The target is the hydrogenase maturation factor HypC from Helicobacter hepaticus: MCLAIPSKVVEIKDNNMAVVDTLGVSREASLDLLNESVNIGDWVLLHIGYVMSKIDEESARESLRLYEQILQSMQEEENERIEANK

The starting binder is a nanobody of 118 residues, numbered sequentially rather than by an antibody scheme: EVQLVESGGGLVQPGGSLTLSCAASGFTFRFYEMAWYRQAPGKKRELVAGVSIFGFPLYMDSVKGRFTISRDNAKNSVYLQMNSLRAEDTAVYYCAAEYILQAGGRYWGQGTLVTVSS

Folding the sequences together gives this model.
């Protein structure tokens, strides 16, 4: 299951939506494709703005360890590109 | 400047096919999740298909098996192959790009109209 980046549910909203945190960045995500409920603090796999499944915390943290340097490097490069284009 | 330019829309008979293209510029394409959304008159904009930065697709049930999304990072482009088109597929189709670590930031194209009618 290396297709999606793990995120932590930090808020449950109306209209079957949640707010999730990915490495310190909060985003809204739809629960429309998930056939089970989520709770604040649950770890989920996010794909194209949709929660696809729940994942246990140990698996989520292991997956994030593998991706963390890559994701942070992407963020730094993107920020530098935006600033350079101003 | 960020630009997403859709093309390939048009009038097609039911059962027909179209290929939509979206050419992107002004951002690091390989870092962005790419998606096609559509909006029919009087309805809210809805996701049709998306593709992650790793090339893995997601399809809504209404199009699964009929539409195929793909991306070409060398050409900064994303494509939607639409087969077996139906009247309910009639909508303006929008290309979208979103960076997973940027809150509230999604870029949109201007849209391309697809009309499926006899």
């Amino acid at each position: 299951m290396c297709l999606a980046i793990p995120s932590k549910v930090v808020e449950i909203k109306d209209n079957n939506m949640a707010v999730v945190d990915t490495l310190g960045v909060s985003r809204e995500a739809s629960l429309d494709l998930l056939n089970e409920s989520v709770n604040i603090g649950d770890w989920v796999l996010l794909h194209i703005g949709y929660v696809m499944s729940k994942i246990d915390e140990e698996s989520a943290r292991e997956s994030l360890r593998l991706y963390e340097q890559i994701l942070q490097s992407m963020q730094e490069e993107e920020n530098e590109r935006i600033e350079a284009n101003k | 400047e960020v630009q997403l330019v859709e093309s390939g829309g048009g009038l097609v008979q039911p059962g027909g096919s179209l290929t939509l293209s979206c050419a992107a510029s002004g951002f690091t394409f390989r870092f962005y999740e790419m998606a096609w959304y559509r909006q029919a008159p009087g309805k809210k904009r809805e996701l049709v298909a998306g593709v992650s930065i790793f090339g893995f697709p997601l399809y809504m049930d209404s199009v699964k098996g009929r539409f195929t999304i793909s991306r070409d990072n060398a050409k900064n482009s994303v494509y939607l192959q639409m087969n077996s088109l139906r009247a309910e597929d009639t909508a303006v189709y929008y290309c979208a790009a979103e960076y997973i670590l940027q809150a509230g930031g999604r870029y949109w194209g201007q849209g391309t109209l697809v009309t499926v009618s006899s």

The site spans helix, strand and loop. The binder's CDR1 lies against the target's helical Met74, Glu77, Glu78 and Arg81. CDR2 and nearby framework residues cover a largely hydrophobic patch around the target's His47, Ile48 and Tyr50. CDR3 reaches from the helix to the target's Arg27, which forms salt bridges with the binder's Glu33 and Glu98. All structures and binding effects described here are computed, not measured.

The first design makes the swap I53W in CDR2, where Ile53 rests on the target's Met74. With I53W, the binder is predicted to bind less avidly, so the starting sequence remains the working design. The variant cannot be placed reliably, but an indole may be too bulky for this spot.

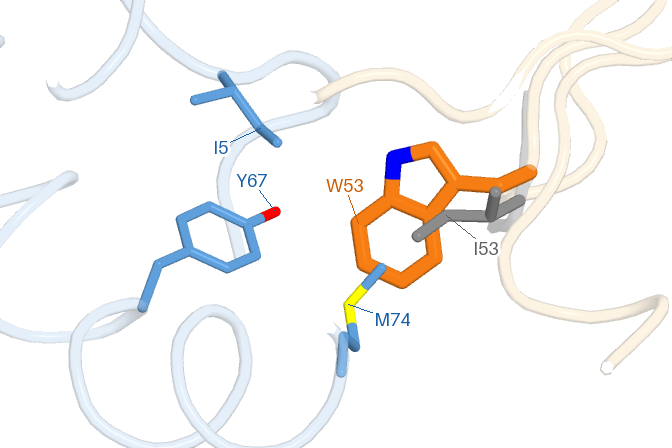
I53W beside the target's Ile5, Tyr67 and Met74, with the old side chain gray, the new one orange and target residues blue. Only one of the repeated predictions is pictured each time, with dashes for its possible hydrogen bonds; the text counts only contacts that most of the models share.

The next design pairs L58I with A103N. Leu58 in CDR2 nestles among the target's Leu33, His47, Ile48, Tyr50 and Met52, while Ala103 in CDR3 grazes its Val25 and Ser26. This variant is expected to bind less tightly than the working design. No dependable structure emerges. Isoleucine's branching near the backbone could spoil the fit, though the asparagine may share the blame.

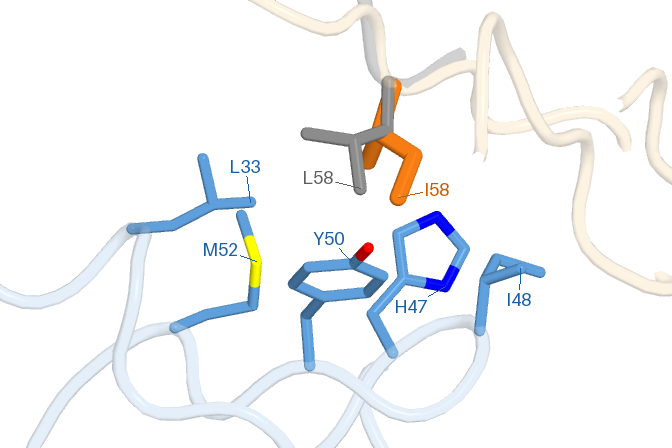
L58I among the target's Leu33, His47, Ile48, Tyr50 and Met52.

G50Y and Y99K come together. Gly50 in CDR2 brushes the target's Ile48, and Tyr99 in CDR3 lies along its Met74, Gln75 and Glu78, hydrogen-bonding to the helix backbone. The variant's predicted grip is far looser than before. Its pose is uncertain, and either crowding at the former glycine or loss of the Tyr99 ring could be responsible.

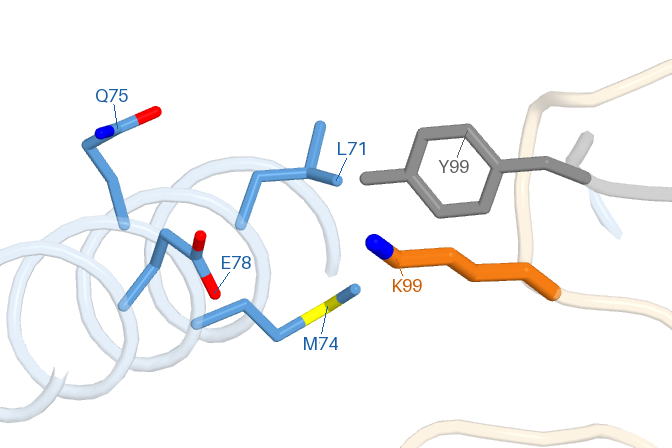
Y99K beside the target's Leu71, Met74, Gln75 and Glu78.

L58Y puts an aromatic ring where leucine meets the patch around the target's Ile48. It is likely a large setback. The new contacts cannot be assigned, but a long, flat side chain with a hydroxyl plausibly suits this patch less than a compact aliphatic one.

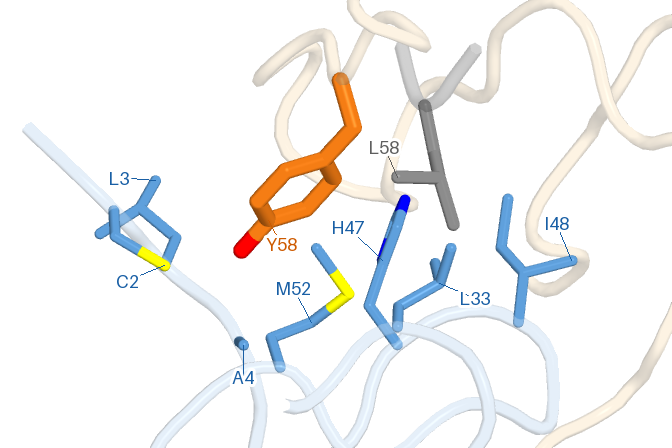
L58Y with the target's Cys2, Leu3, Ala4, Leu33, His47, Ile48 and Met52.

L58H replaces the same leucine with a smaller, more polar ring than tyrosine's. With L58H, the binder is predicted to bind far less avidly. Again no trustworthy pose results. Histidine may be costly to bury here, and like tyrosine it lacks leucine's shape.

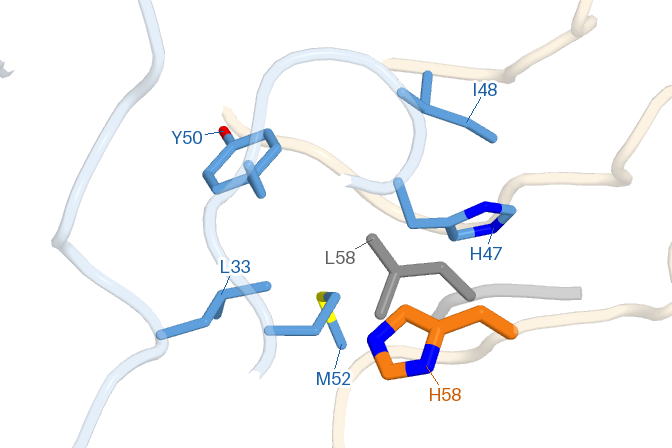
L58H among the target's Leu33, His47, Ile48, Tyr50 and Met52.

Another design combines L58Y and Y99K, changing both the leucine on the hydrophobic patch and the tyrosine against the helix. The variant is expected to bind less tightly than the working design. The predicted loss is milder than with L58Y alone, a difference that goes unexplained without a reliable structure.

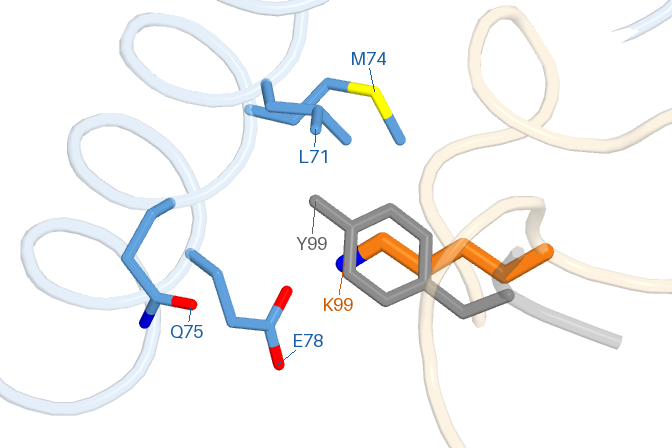
Y99K near the target's Leu71, Met74, Gln75 and Glu78.

E33W and I100Q alter two partners of the target's Arg27. Glu33 in CDR1 pairs with its charge and touches the target's Ile48, while Ile100 in CDR3 leans on the arginine, shares a backbone hydrogen bond with it and touches the target's Ile5. The modelled grip is far looser than before. No pose is secure, but removing a charge partner and a hydrophobic contact together could account for it.

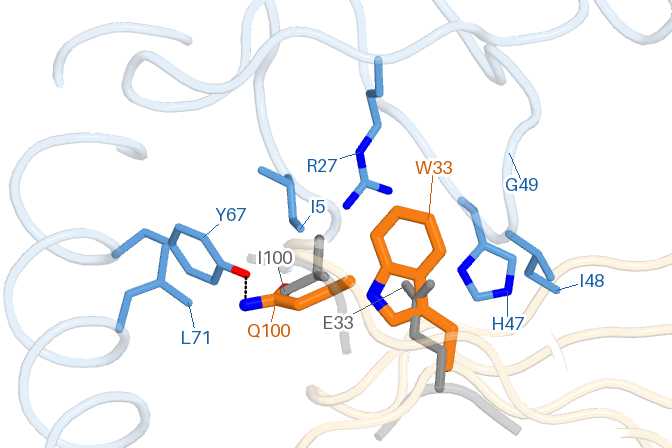
E33W and I100Q with the target's Ile5, Arg27, His47, Ile48, Gly49, Tyr67 and Leu71.

F31L changes a CDR1 phenylalanine that lies on the target's Met74 and Glu77. The swap is likely an improvement, and it enters the working design. Leu31 meets the target's Met74 and Gln75, while the binder's Phe54 gains contact with Tyr67 and Ile70, and its Arg30 with Glu78. The binder's Thr28 and Tyr32 lose hydrogen bonds to the helix. The smaller side chain may let the loops settle into packing that outweighs those bonds.

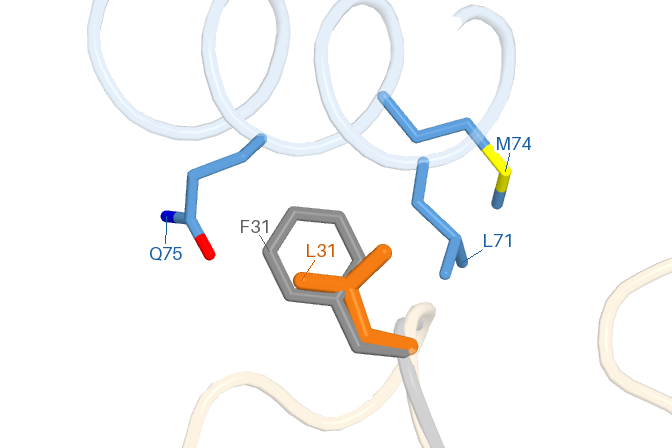
F31L by the target's Leu71, Met74 and Gln75, with the old binder laid onto the new pose.

V51W and L58A both fall in CDR2. Val51 only skims the target's Ile48, whereas Leu58 now sits against its Leu33, His47, Ile48 and Tyr50. With these swaps, the binder is predicted to bind far less avidly. The arrangement is unresolved. Alanine probably leaves the patch poorly filled, and tryptophan could also distort the binder.

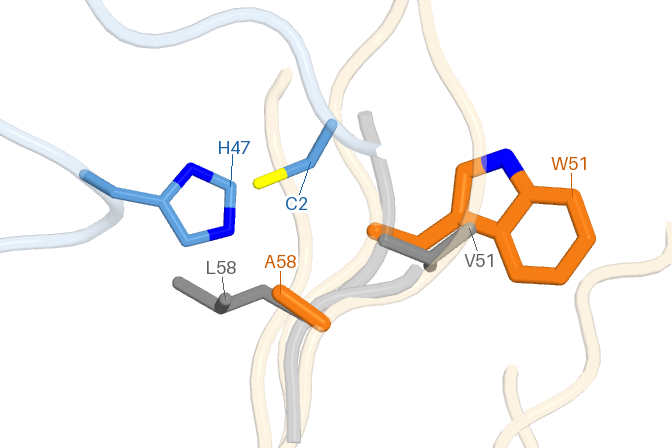
L58A and V51W near the target's Cys2 and His47, with the old binder laid onto the new pose.

T28S removes a methyl group from a CDR1 threonine that touches the target's Glu78. Taken alone, this swap is predicted to give tighter binding than the working design, and it is kept. Ser28 retains the contact and adds a hydrogen bond to Glu78, which the binder's Leu31 now also reaches, although its Arg30 loses a salt bridge to Glu77 and its packing against Glu78. Serine may be freer to aim its hydroxyl at the carboxylate.

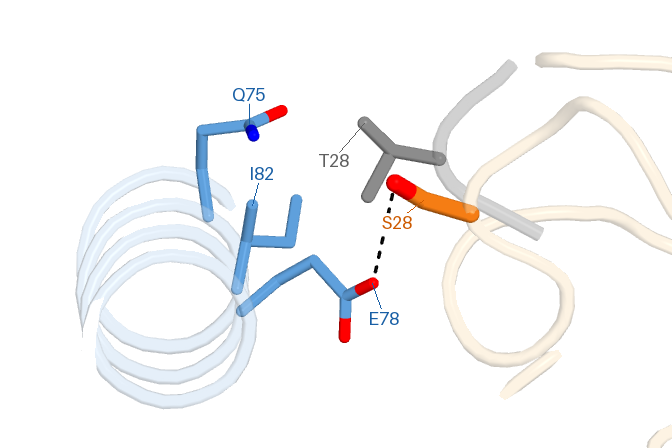
T28S beside the target's Gln75, Glu78 and Ile82.

R30I comes with E98D. Arg30 in CDR1 now pairs with the target's Glu78 but also lies against the like-charged Arg81, and Glu98 in CDR3 pairs with the target's Arg27. The expected grip is no tighter or looser than before, so neither swap is adopted. Ile30 contacts the target's Met74 and Glu78, Asp98 keeps the salt bridge, and the binder's Ser28 loses its hydrogen bond. New packing and reduced repulsion may offset the lost polar contacts.

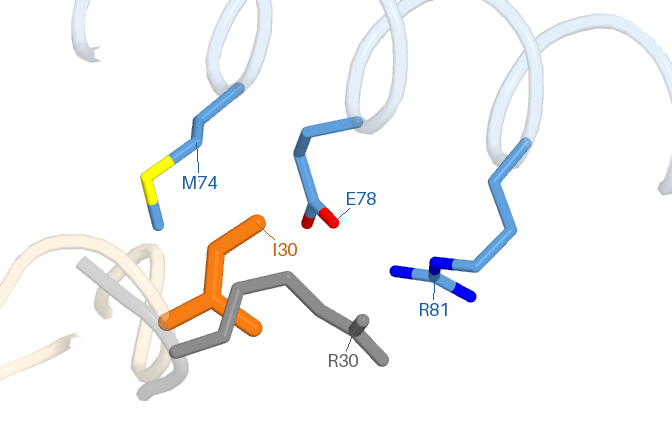
R30I beside the target's Met74, Glu78 and Arg81.

L31M and F56H follow. Leu31 contacts the target's Met74, Gln75 and Glu78, while Phe56 in CDR2 by now scarcely reaches its Cys2, Leu3 and His47. The pair is likely a wash and is set aside. Met31 keeps leucine's partners, and His56 touches the target's Cys2 and hydrogen-bonds to the backbone of its Met1 and Leu3. Those bonds may merely replace bonds to water.

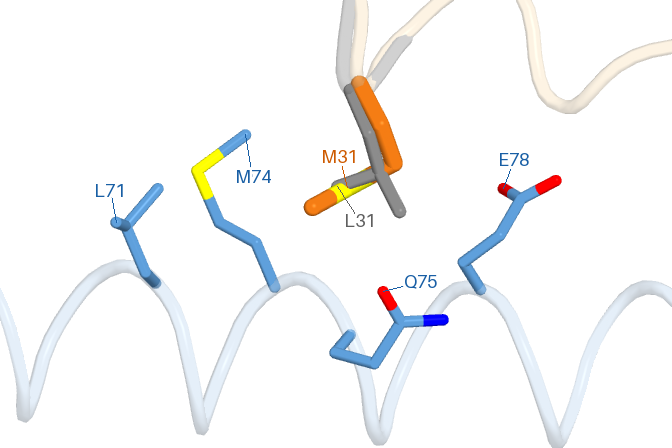
L31M beside the target's Leu71, Met74, Gln75 and Glu78.

Q102I replaces a CDR3 glutamine in glancing contact with the target's Val25. With Q102I, the binder is expected to bind much as before, and the working design stands. Ile102 only brushes the target's Val25 and Arg27, so it probably buries little surface. Elsewhere the binder gains some packing and loses its Glu33 salt bridge.

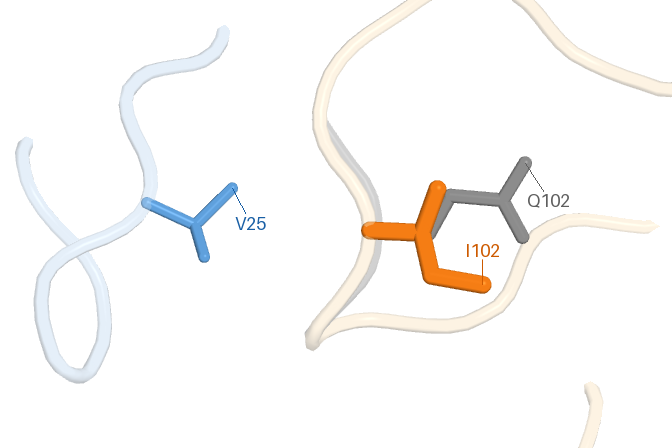
Q102I near the target's Val25.

Q102M and A103L change that glutamine and the neighboring alanine, both at the fringe of the target's Val25. The variant is predicted to bind less tightly than the working design. Met102 makes a backbone hydrogen bond to the target's Arg27 and Leu103 covers its Val25, but the binder's Glu33, Phe54 and Met60 lose interactions with Arg27, Leu3 and Tyr50, respectively. Added bulk at this edge may shift the rest of the binder.

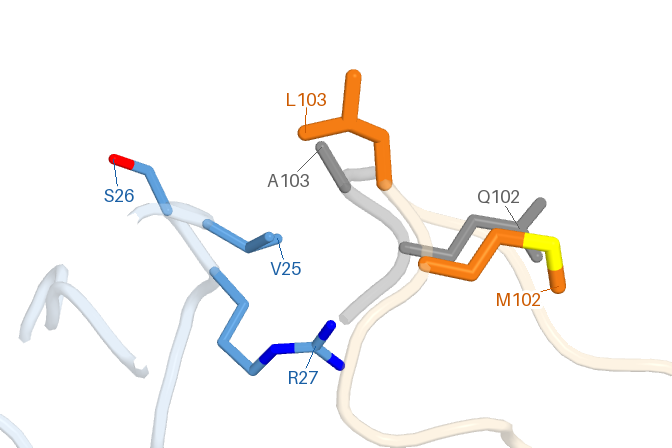
A103L and Q102M along the target's Val25, Ser26 and Arg27.

S52D and Q102K introduce opposite charges. Ser52 in CDR2 lightly touches the target's His47 and Ile48, as Gln102 does its Val25. The predicted grip is tighter than before, and both swaps join the working design. Asp52 settles against the target's His47, Lys102 stays just within reach of its Val25 and Arg27, and the binder's Glu33 loses its salt bridge. A carboxylate could suit the histidine, but neither swap is tested separately, so the credit belongs to the pair.

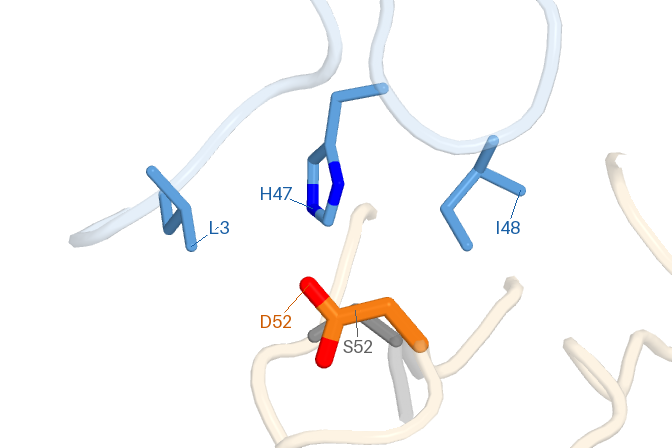
S52D beside the target's Leu3, His47 and Ile48.

E33V replaces the CDR1 glutamate, which at this stage simply rests on the target's Ile48. The swap is likely a large setback. Val33 still touches Ile48, but despite some gains elsewhere, the binder's Arg30 loses its salt bridge to Glu78 and its packing against Arg81, and its Met60 leaves Tyr50. The local contacts do not explain so large a drop. Perhaps the glutamate balances the charge of the target's Arg27 even without a direct bridge.

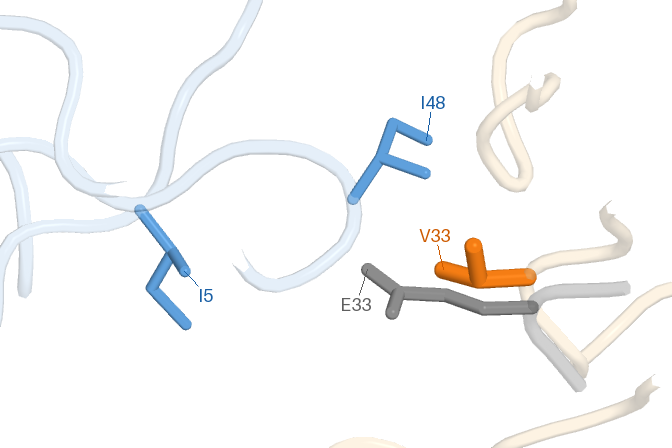
E33V beside the target's Ile5 and Ile48.

F56M exchanges a CDR2 ring, now against the target's Cys2, for a flexible chain. With F56M, the binder is expected to bind slightly less avidly. Met56 keeps that contact and makes a backbone hydrogen bond to the target's His47. Within the binder, Glu33 regains its salt bridge, Arg30 loses its own, and Ile100 no longer packs against the target's Thr22 and Arg27. These exchanges seem almost to cancel.

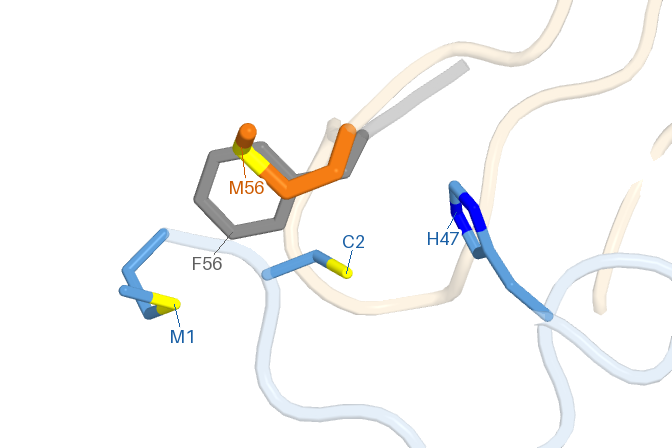
F56M beside the target's Met1, Cys2 and His47.

A103F enlarges the CDR3 alanine that grazes the target's Val25. Taken alone, it is predicted to give weaker binding than the working design. Phe103 lies on the target's Leu23 and Val25, but the binder's Ile100 loses its packing against Ile5 and Thr22. The ring may gain an outlying contact at the expense of the loop's seating.

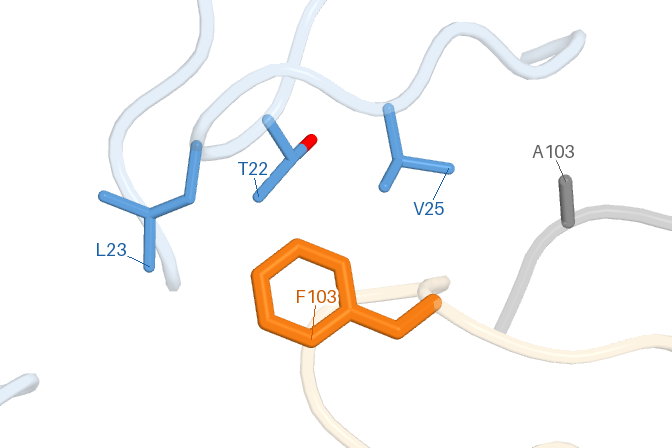
A103F by the target's Thr22, Leu23 and Val25, with the old binder laid onto the new pose.

The best design overall carries T28S, F31L, S52D and Q102K. It is predicted to bind far better than the start, with moderate confidence in the modelled interface. Its sequence is: EVQLVESGGGLVQPGGSLTLSCAASGFSFRLYEMAWYRQAPGKKRELVAGVDIFGFPLYMDSVKGRFTISRDNAKNSVYLQMNSLRAEDTAVYYCAAEYILKAGGRYWGQGTLVTVSS

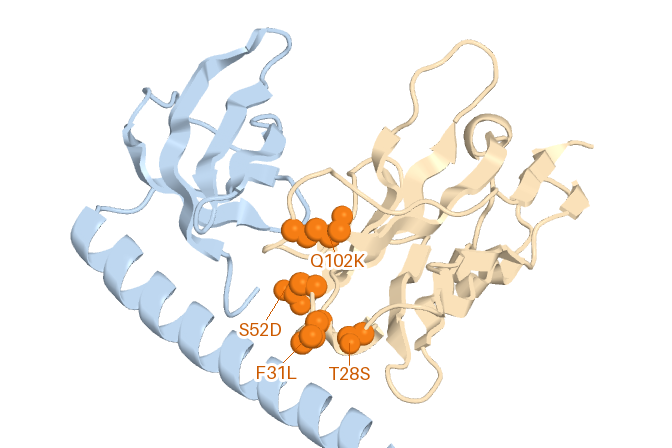
The whole final complex, with the target pale blue, the binder pale orange and the side chains that differ from the start as orange spheres.

Along the target's helix, the predictions favor modestly sized binder side chains: serine at 28 to hydrogen-bond with Glu78, leucine over phenylalanine at 31, and isoleucine over tryptophan at 53, the last two against Met74. Methionine at 31 appears tolerated, though it is seen only in a paired swap. The binder's Phe54 and Leu101 extend the hydrophobic cover to the target's Tyr67, Ile70 and Leu71.

On the patch around the target's Ile48, they favor leucine at binder position 58, supported by framework Leu47 and Met60, and every design that replaces this leucine fares worse. Aspartate at 52, against the target's His47, is favored together with lysine at 102. Around the target's Arg27, the preferred binder keeps glutamate at 33, an acidic residue at 98 and isoleucine at 100.

The predictions argue against rings at binder position 58, valine at 33 and enlargement of Ala103, and they show no reward for a hydrophobic residue at 102. New contacts at the rim appear to be a poor trade when they disturb those already holding the loops to the target.